A leucine on a loop of the target, a DUF1934 domain-containing protein from Streptococcus, marked this binding site: it nestled among hydrophobic side chains of an 86-residue minibinder. Each shift in binding described here was a computed prediction, as was each structure, and none was checked by experiment.

Target sequence: MKIEITNEISSDGQLEKIKEVRDCQVYEKGDFSYLLYYNDENEKVIIKSNQSQMMMTRFSKPKTIMTFIAGQPQSFVIPTPLGLQQFQIDTHDYDFNLDDRTITLNYCLLQADGKETFATYRLEIKWYSDEQ

Starting binder: MEVIEMDVDDVQLLEVNGNVFKVRALVRVKGKIEVRDFELIKRGKEWFLKDLDTGKIYRVSEKNAQKLIQLGLIYKYFGRPKIKKN

Backbone model:
Amino acid sequence: MKIEITNEISSDGQLEKIKEVRDCQVYEKGDFSYLLYYNDENEKVIIKSNQSQMMMTRFSKPKTIMTFIAGQPQSFVIPTPLGLQQFQIDTHDYDFNLDDRTITLNYCLLQADGKETFATYRLEIKWYSDEQ
Amino acid sequence: MEVIEMDVDDVQLLEVNGNVFKVRALVRVKGKIEVRDFELIKRGKEWFLKDLDTGKIYRVSEKNAQKLIQLGLIYKYFGRPKIKKN
Repeated sequence: MKIEITNEISSDGQLEKIKEVRDCQVYEKGDFSYLLYYNDENEKVIIKSNQSQMMMTRFSKPKTIMTFIAGQPQSFVIPTPLGLQQFQIDTHDYDFNLDDRTITLNYCLLQADGKETFATYRLEIKWYSDEQ
Repeated sequence: MEVIEMDVDDVQLLEVNGNVFKVRALVRVKGKIEVRDFELIKRGKEWFLKDLDTGKIYRVSEKNAQKLIQLGLIYKYFGRPKIKKN
């Protein structure tokens, strides 16, 4: 299986589009799909998703968890020697299509107090067999 | 010790070890974009930035130090490509 991740990033009037393709493993359990791959830093990443949410766990040091729920801003917290660095992930749209094997979502990354937007993102995730 | 102002386009967090944050930045120097590696170091209440390419050490404000840390974290965790060193 392959996972293809397309990330469109908009900040300060600049638009950047980045595409990654990696080997992945796919598991289905209950109403969740699990995508497991290794990123370019060789860290394990698990994407757990269903019709209502996506949770991305990155096995970095420290381990980080991003949660995406449309209409429900989620905290993202990173411990540092300066204390916890906190952000808000405000997801606007979320579409999970198991038949097409796609996840799409739009989100804003905000300061913890919600007063400043750092960037906006459009994320598209596809997984498919590489039988060619 | 010089206080530096940098025109920083992108910051990638490379490493966090105790009070030391290693970052890679695209900086604008005399109108040209350069890739430079820095260590951001907290010593007591003061912040210092060591240019790993030149060995120069600068004093930086807490506000600018916090901004560099936040930008580096955003760069790392929100899908930006790695900055390559020439």

That leucine, target Leu82, met binder Phe21, Trp47 and Ile69. Nearby, the binder's helix laid Leu73, Ile74, Tyr77 and Phe78 across the target's strands. Both chains had a proline at position 81, so we need to keep those two apart.

## Step 1: Pro81→Trp

Pro81→Trp, in the binder loop after the helix, left predicted binding about the same. Proline had rested on target Ile18; tryptophan lay against target Glu16 instead, and binder Lys82 lost touch with target Glu41. The larger ring seemed only to trade contacts, and the starting design stayed.

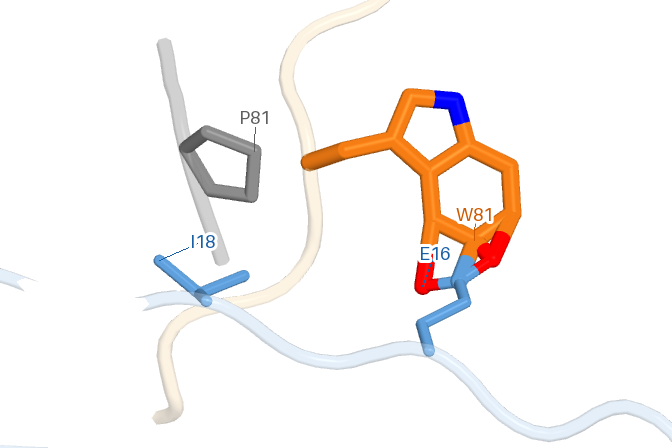
Binder Pro81→Trp, with the old side chain in gray, the new one in orange, and target Glu16 and Ile18 in blue. Throughout, dashed lines are the polar contacts of just the one model drawn; only those that persist from model to model count as bonds in the text.

## Step 2: Lys42→Leu

Lys42→Leu, on the binder's third strand, made no appreciable difference in silico and was not kept. Lysine and leucine alike only grazed target Leu82, so the position was probably too peripheral for a hydrophobic side chain to bury much surface.

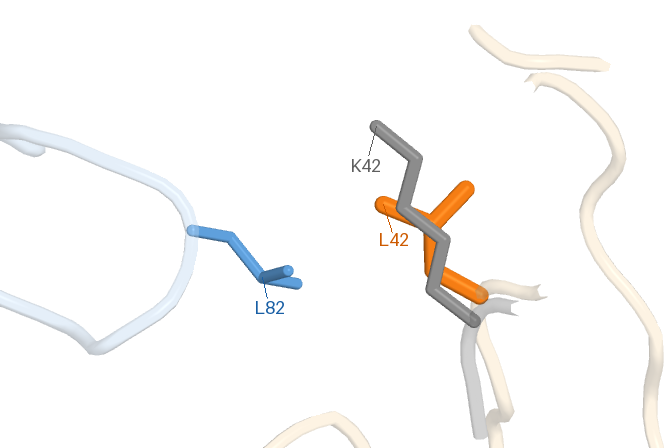
Binder Lys42→Leu, shown with target Leu82.

## Step 3: Gln70→Asn

With Gln70→Asn in the binder's helix, the modelled interaction held steady. Glutamine had brushed target Gln85, Phe87 and Phe118, and the shorter amide still brushed Gln85 and Phe87. Elsewhere, binder Phe21 came away from target Thr80. The starting design remained the best design so far.

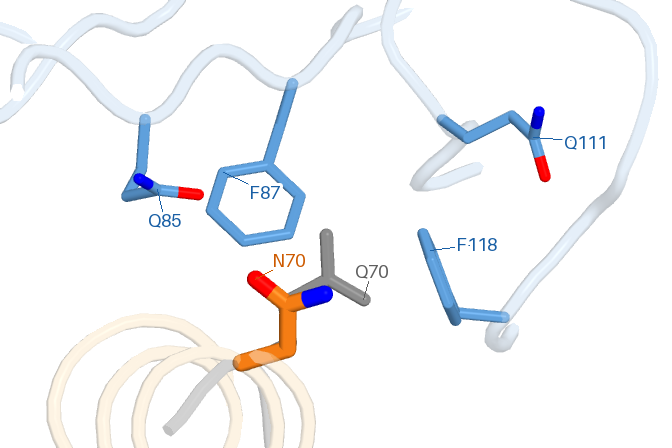
Binder Gln70→Asn, with target Gln85, Phe87, Gln111 and Phe118.

## Step 4: Gly18→Asp

Gly18→Asp, in a binder loop, was predicted to boost binding and was carried forward. Neither residue did more than skim target Pro81, so direct contact did not explain the gain. Elsewhere, binder Leu40 settled on target Leu82, binder Leu73 on target Thr80 and binder Pro81 on target Glu16, while binder Lys82 left target Glu41. Replacing a flexible glycine may have changed how the binder sat.

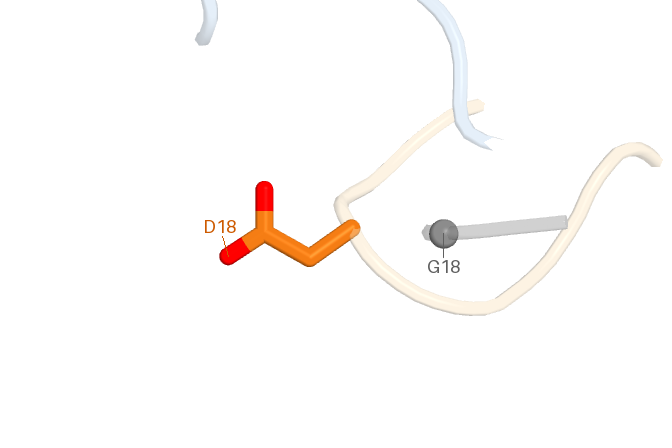
Binder Gly18→Asp, with the old binder laid onto the new pose and no target residue close enough to draw.

## Step 5: Leu73→Met

Leu73→Met, in the binder's helix, underperformed the best design so far in silico and was dropped. Both side chains lay against target Ile78, Thr80, Gln85 and Phe87, so no missing partner accounted for the loss. Perhaps branched leucine fitted this largely hydrophobic patch better than the more flexible methionine.

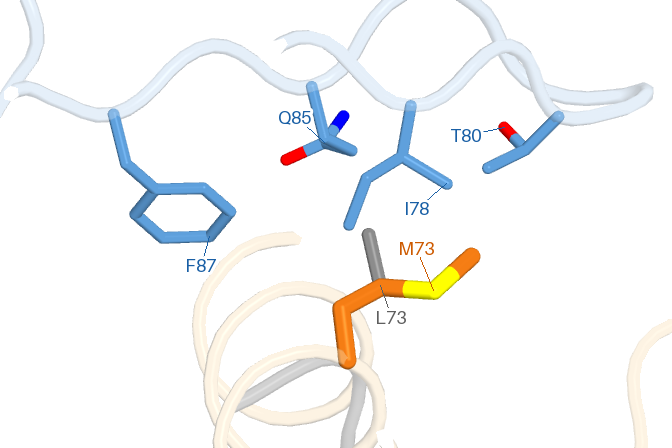
Binder Leu73→Met, with target Ile78, Thr80, Gln85 and Phe87.

## Step 6: Leu40→Ile

Leu40→Ile, on the binder's third strand, brought a predicted gain and joined Asp18 in the best design so far. Isoleucine kept leucine's contact with target Leu82, although binder Leu73 lost target Thr80. The contacts offered no clear reason, but side chains branched at the beta carbon generally favor strands, and isoleucine may have steadied this one.

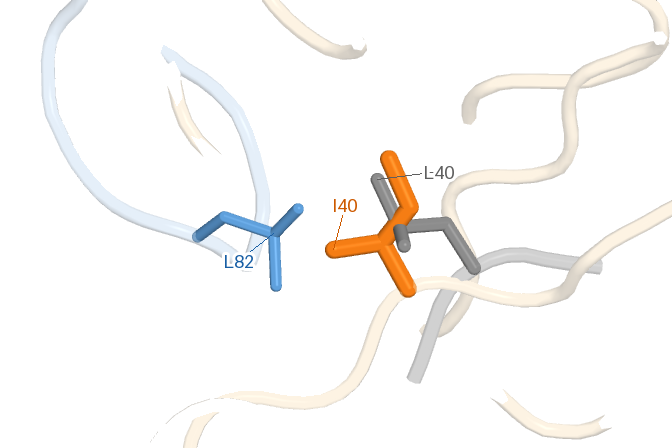
Binder Leu40→Ile, beside target Leu82.

## Step 7: Asn17→Trp

Asn17→Trp, on the binder's first strand, came out about even in the prediction and was set aside. Asparagine had lightly touched target Pro81, whereas tryptophan found no lasting partner. Binder Val16 gained contact with target Pro81, binder Leu73 with target Thr80, and binder Gln66 hydrogen-bonded to target Gln85, all without net benefit.

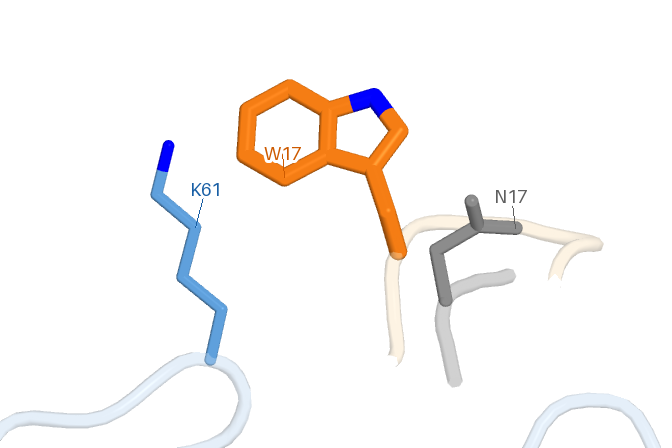
Binder Asn17→Trp, shown with target Lys61.

## Step 8: Gln70→Asn

Gln70→Asn, now in a binder carrying Asp18 and Ile40, again left predicted binding essentially unchanged. Glutamine had leaned on target Phe87; asparagine reached target Phe118 as well, and binder Gln66 formed a hydrogen bond to target Gln85. Either amide seemed acceptable here, and glutamine stayed.

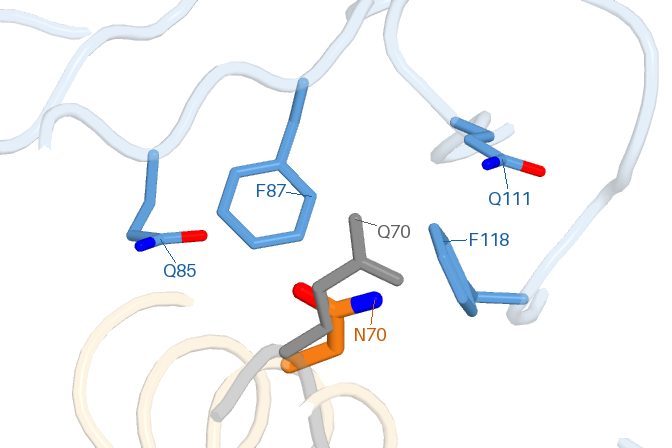
Binder Gln70→Asn, alongside target Gln85, Phe87, Gln111 and Phe118.

## Step 9: Lys76→Ser

Lys76→Ser, in the binder's helix, was predicted to diminish binding and was not retained. Lysine had formed a salt bridge with target Glu41, despite lying near the positive charge of target Arg58. Serine preserved the backbone hydrogen bond to Arg58 but lost the bridge, and binder Leu73 slipped off target Phe87. The attraction to glutamate probably outweighed the repulsion from arginine.

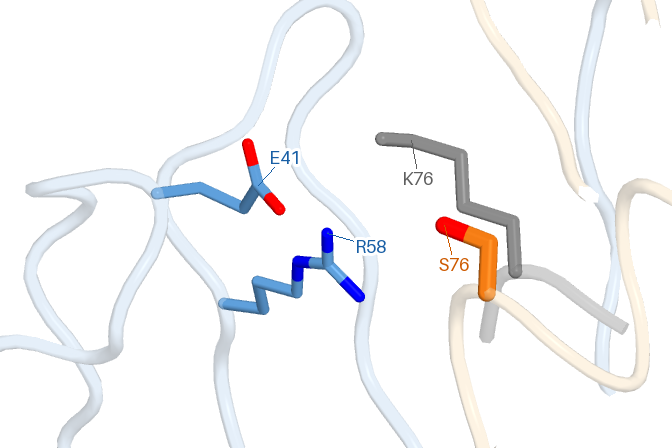
Binder Lys76→Ser, with target Glu41 and Arg58.

## Step 10: Leu73→Thr

With Leu73→Thr in the binder, the modelled interaction got weaker, so leucine stayed. Threonine met the same target residues, Ile78, Gln85 and Phe87, but it is smaller, more polar and less suited to a helix. Together with the methionine result, this suggested that leucine's particular shape and hydrophobicity mattered.

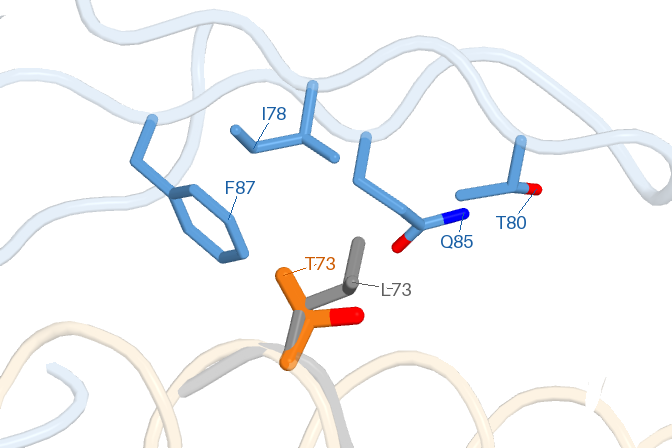
Binder Leu73→Thr, among target Ile78, Thr80, Gln85 and Phe87.

## Step 11: Pro81→Tyr

The binder mutation Pro81→Tyr produced neither a predicted gain nor a loss, and was left behind. In the best design so far, this proline had no stable target contact. Tyrosine lay on target Ile18 and hydrogen-bonded to the backbone of target Lys17, while binder Leu73 regained target Thr80. Why these additions did not help was unclear.

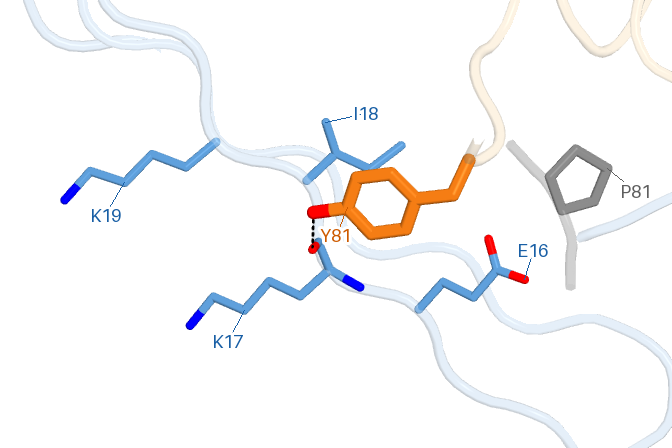
Binder Pro81→Tyr, with the old binder laid onto the new pose beside target Glu16, Lys17, Ile18 and Lys19.

## Step 12: Pro81→Arg

Pro81→Arg in the binder performed on a par in silico, and proline remained. Where proline had lacked a steady partner, arginine lay against target Glu16 and formed a salt bridge with it. As with tryptophan and tyrosine, the new contact may merely have offset the loss of proline's rigidity.

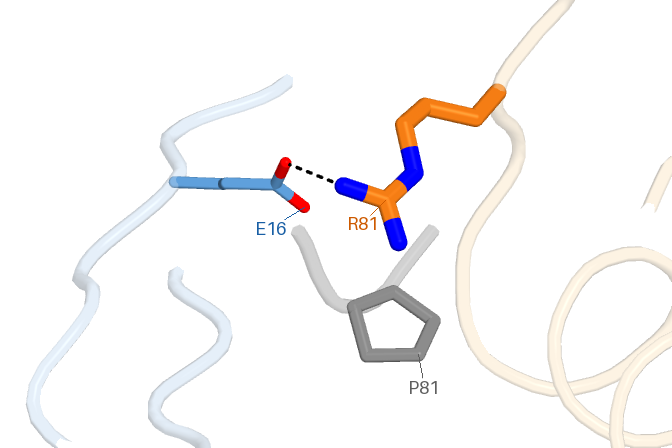
Binder Pro81→Arg, with the old binder overlaid on the new pose near target Glu16.

## Step 13: Val16→Met

Val16→Met, on the binder's first strand, outperformed the best design so far in silico and was kept alongside Asp18 and Ile40. Valine had scarcely reached target Lys61, Thr80 and Pro81; the longer methionine pressed against Thr80 and Pro81. Binder Phe21 also gained target Pro81, binder Leu73 gained target Thr80, and binder Gln66 hydrogen-bonded to target Gln85. The extra reach plausibly tightened the fit around the target's loop.

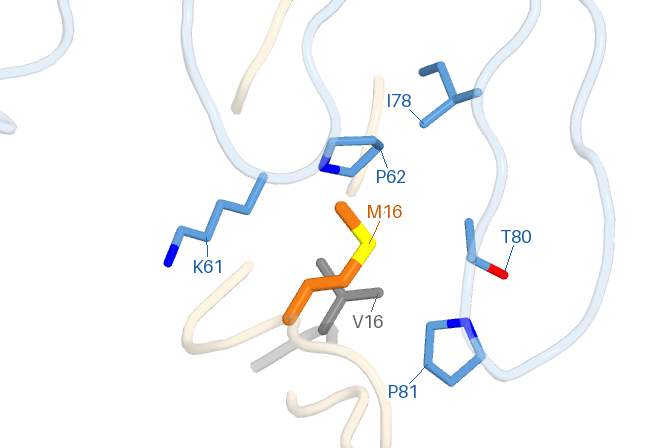
Binder Val16→Met, with target Lys61, Pro62, Ile78, Thr80 and Pro81.

## Step 14: Phe78→Lys

Phe78→Lys, in the binder's helix, gave a predicted loss and was discarded. Phenylalanine had sat among target Met66, Phe76, Ile89, Tyr107, Leu109 and Tyr121, with a backbone hydrogen bond to target Asn7. Lysine only grazed target Ile9, Ser11 and Tyr121. Binder Lys76 also lost a salt bridge to target Glu43, and binder Pro81 left target Glu16. This hydrophobic pocket was presumably a poor home for a charge.

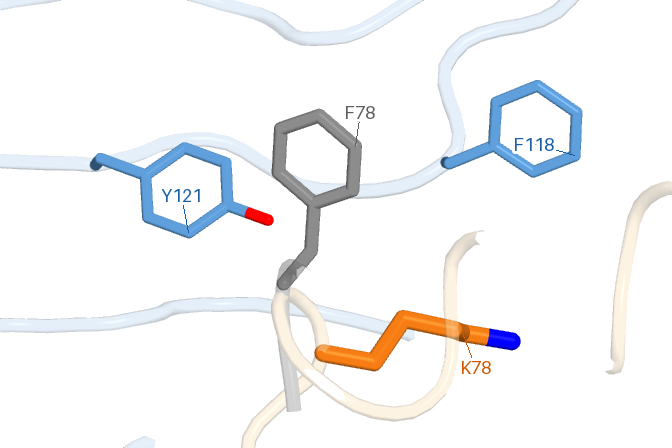
Binder Phe78→Lys, with the old binder laid onto the new pose near target Phe118 and Tyr121.

## Step 15: Phe21→Glu

Phe21→Glu, on the binder's second strand, weakened the modelled interaction and was not kept. The aromatic ring had spanned target Thr80, Pro81 and Leu82, but glutamate held only Leu82, and binder Gln70 parted from target Phe118. A smaller, charged side chain was probably poor cover for this mostly nonpolar loop.

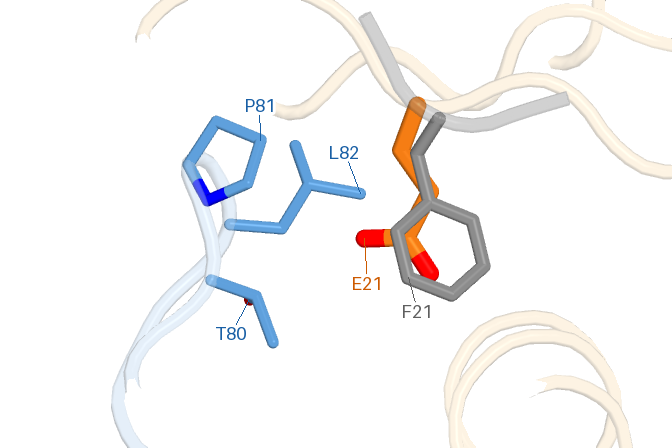
Binder Phe21→Glu, with target Thr80, Pro81 and Leu82.

## Step 16: Asn17→Ile

Asn17→Ile in the binder was predicted to diminish binding, so asparagine stayed. Its faint touch on target Pro81 disappeared, and isoleucine made no steady contact. Tryptophan had lost that touch without penalty in an earlier background, so a likelier cause was indirect: here binder Phe21 also came off target Pro81.

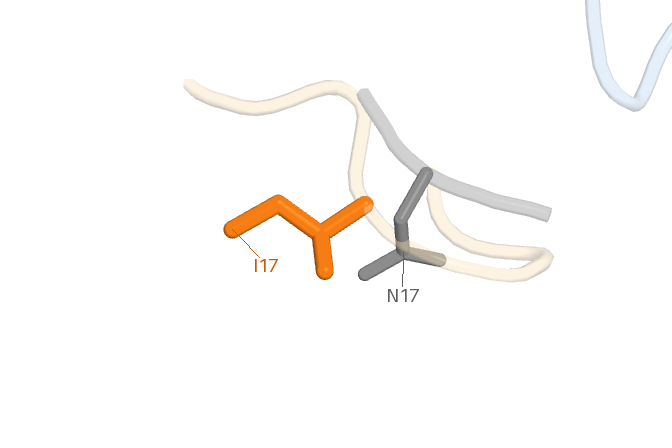
Binder Asn17→Ile, with no target residue near enough to draw.

## Step 17: Phe21→Pro

Phe21→Pro in the binder caused a large predicted loss and was rejected. Like glutamate, proline kept target Leu82 but gave up Thr80 and Pro81; binder Lys76 also stopped resting against target Arg58. Proline lacks a backbone amide hydrogen and tends to disrupt strands, which may explain the size of the loss.

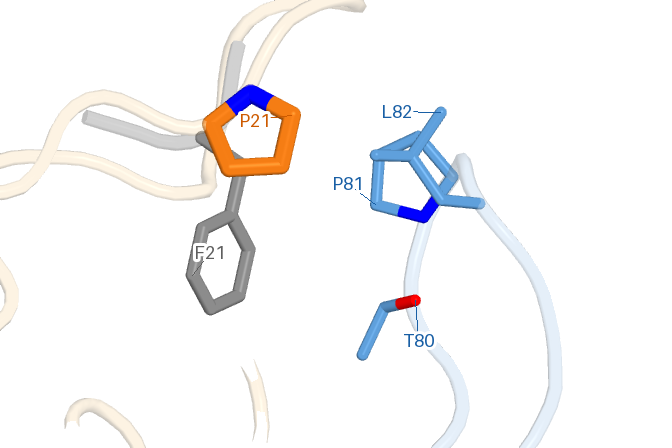
Binder Phe21→Pro, beside target Thr80, Pro81 and Leu82.

## Step 18: Asn19→Glu

Asn19→Glu, in a binder loop, left the modelled interaction about as strong as before and was not adopted. Both side chains made only glancing contact with target Pro81, so the added charge apparently had little to act on.

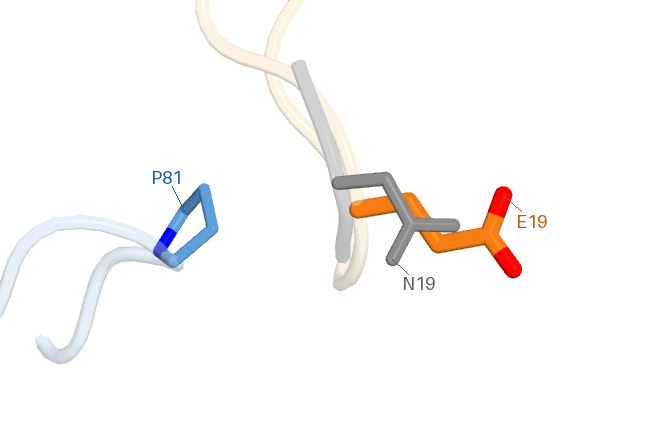
Binder Asn19→Glu, shown with target Pro81.

## What the target favored

The best design overall carried Val16→Met + Gly18→Asp + Leu40→Ile. It far outperformed the starting design in silico, and its interface was predicted with confidence.

Final binder: MEVIEMDVDDVQLLEMNDNVFKVRALVRVKGKIEVRDFEIIKRGKEWFLKDLDTGKIYRVSEKNAQKLIQLGLIYKYFGRPKIKKN

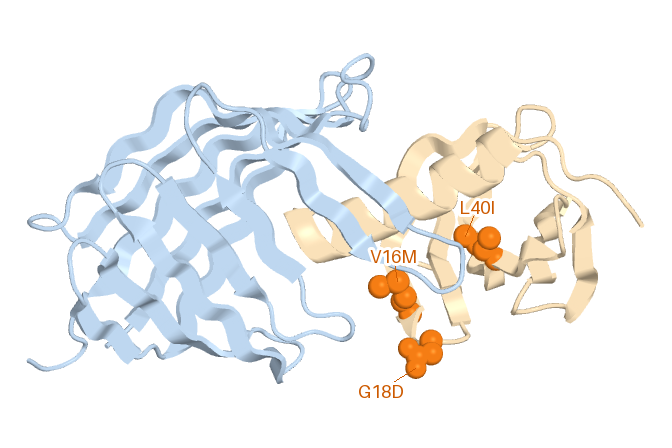
The final complex, with the target in pale blue, the binder in pale orange, and side chains that differ from the start as orange spheres.

Around the target's Thr80, Pro81 and Leu82, the predictions favored hydrophobic cover from the binder: a long methionine at 16, an aromatic ring at 21 and isoleucine at 40, with Trp47 and Ile69 alongside. Aspartate was preferred to glycine at binder position 18, probably for an indirect reason.

Against the target's strands, they favored a binder helix with leucine at 73, phenylalanine at 78 in the hydrophobic pocket, and a positive lysine at 76 within reach of target Glu41 and Glu43. Binder Ile74 and Tyr77 also carried this interface, although, like Trp47 and Ile69, they were never varied.

The predictions argued against putting a charge in place of binder Phe21 or Phe78, methionine or threonine at 73, serine at 76, isoleucine at 17 and, above all, proline at 21. They were indifferent to the mutations tried at binder positions 19, 42, 70 and 81, even where new contacts formed.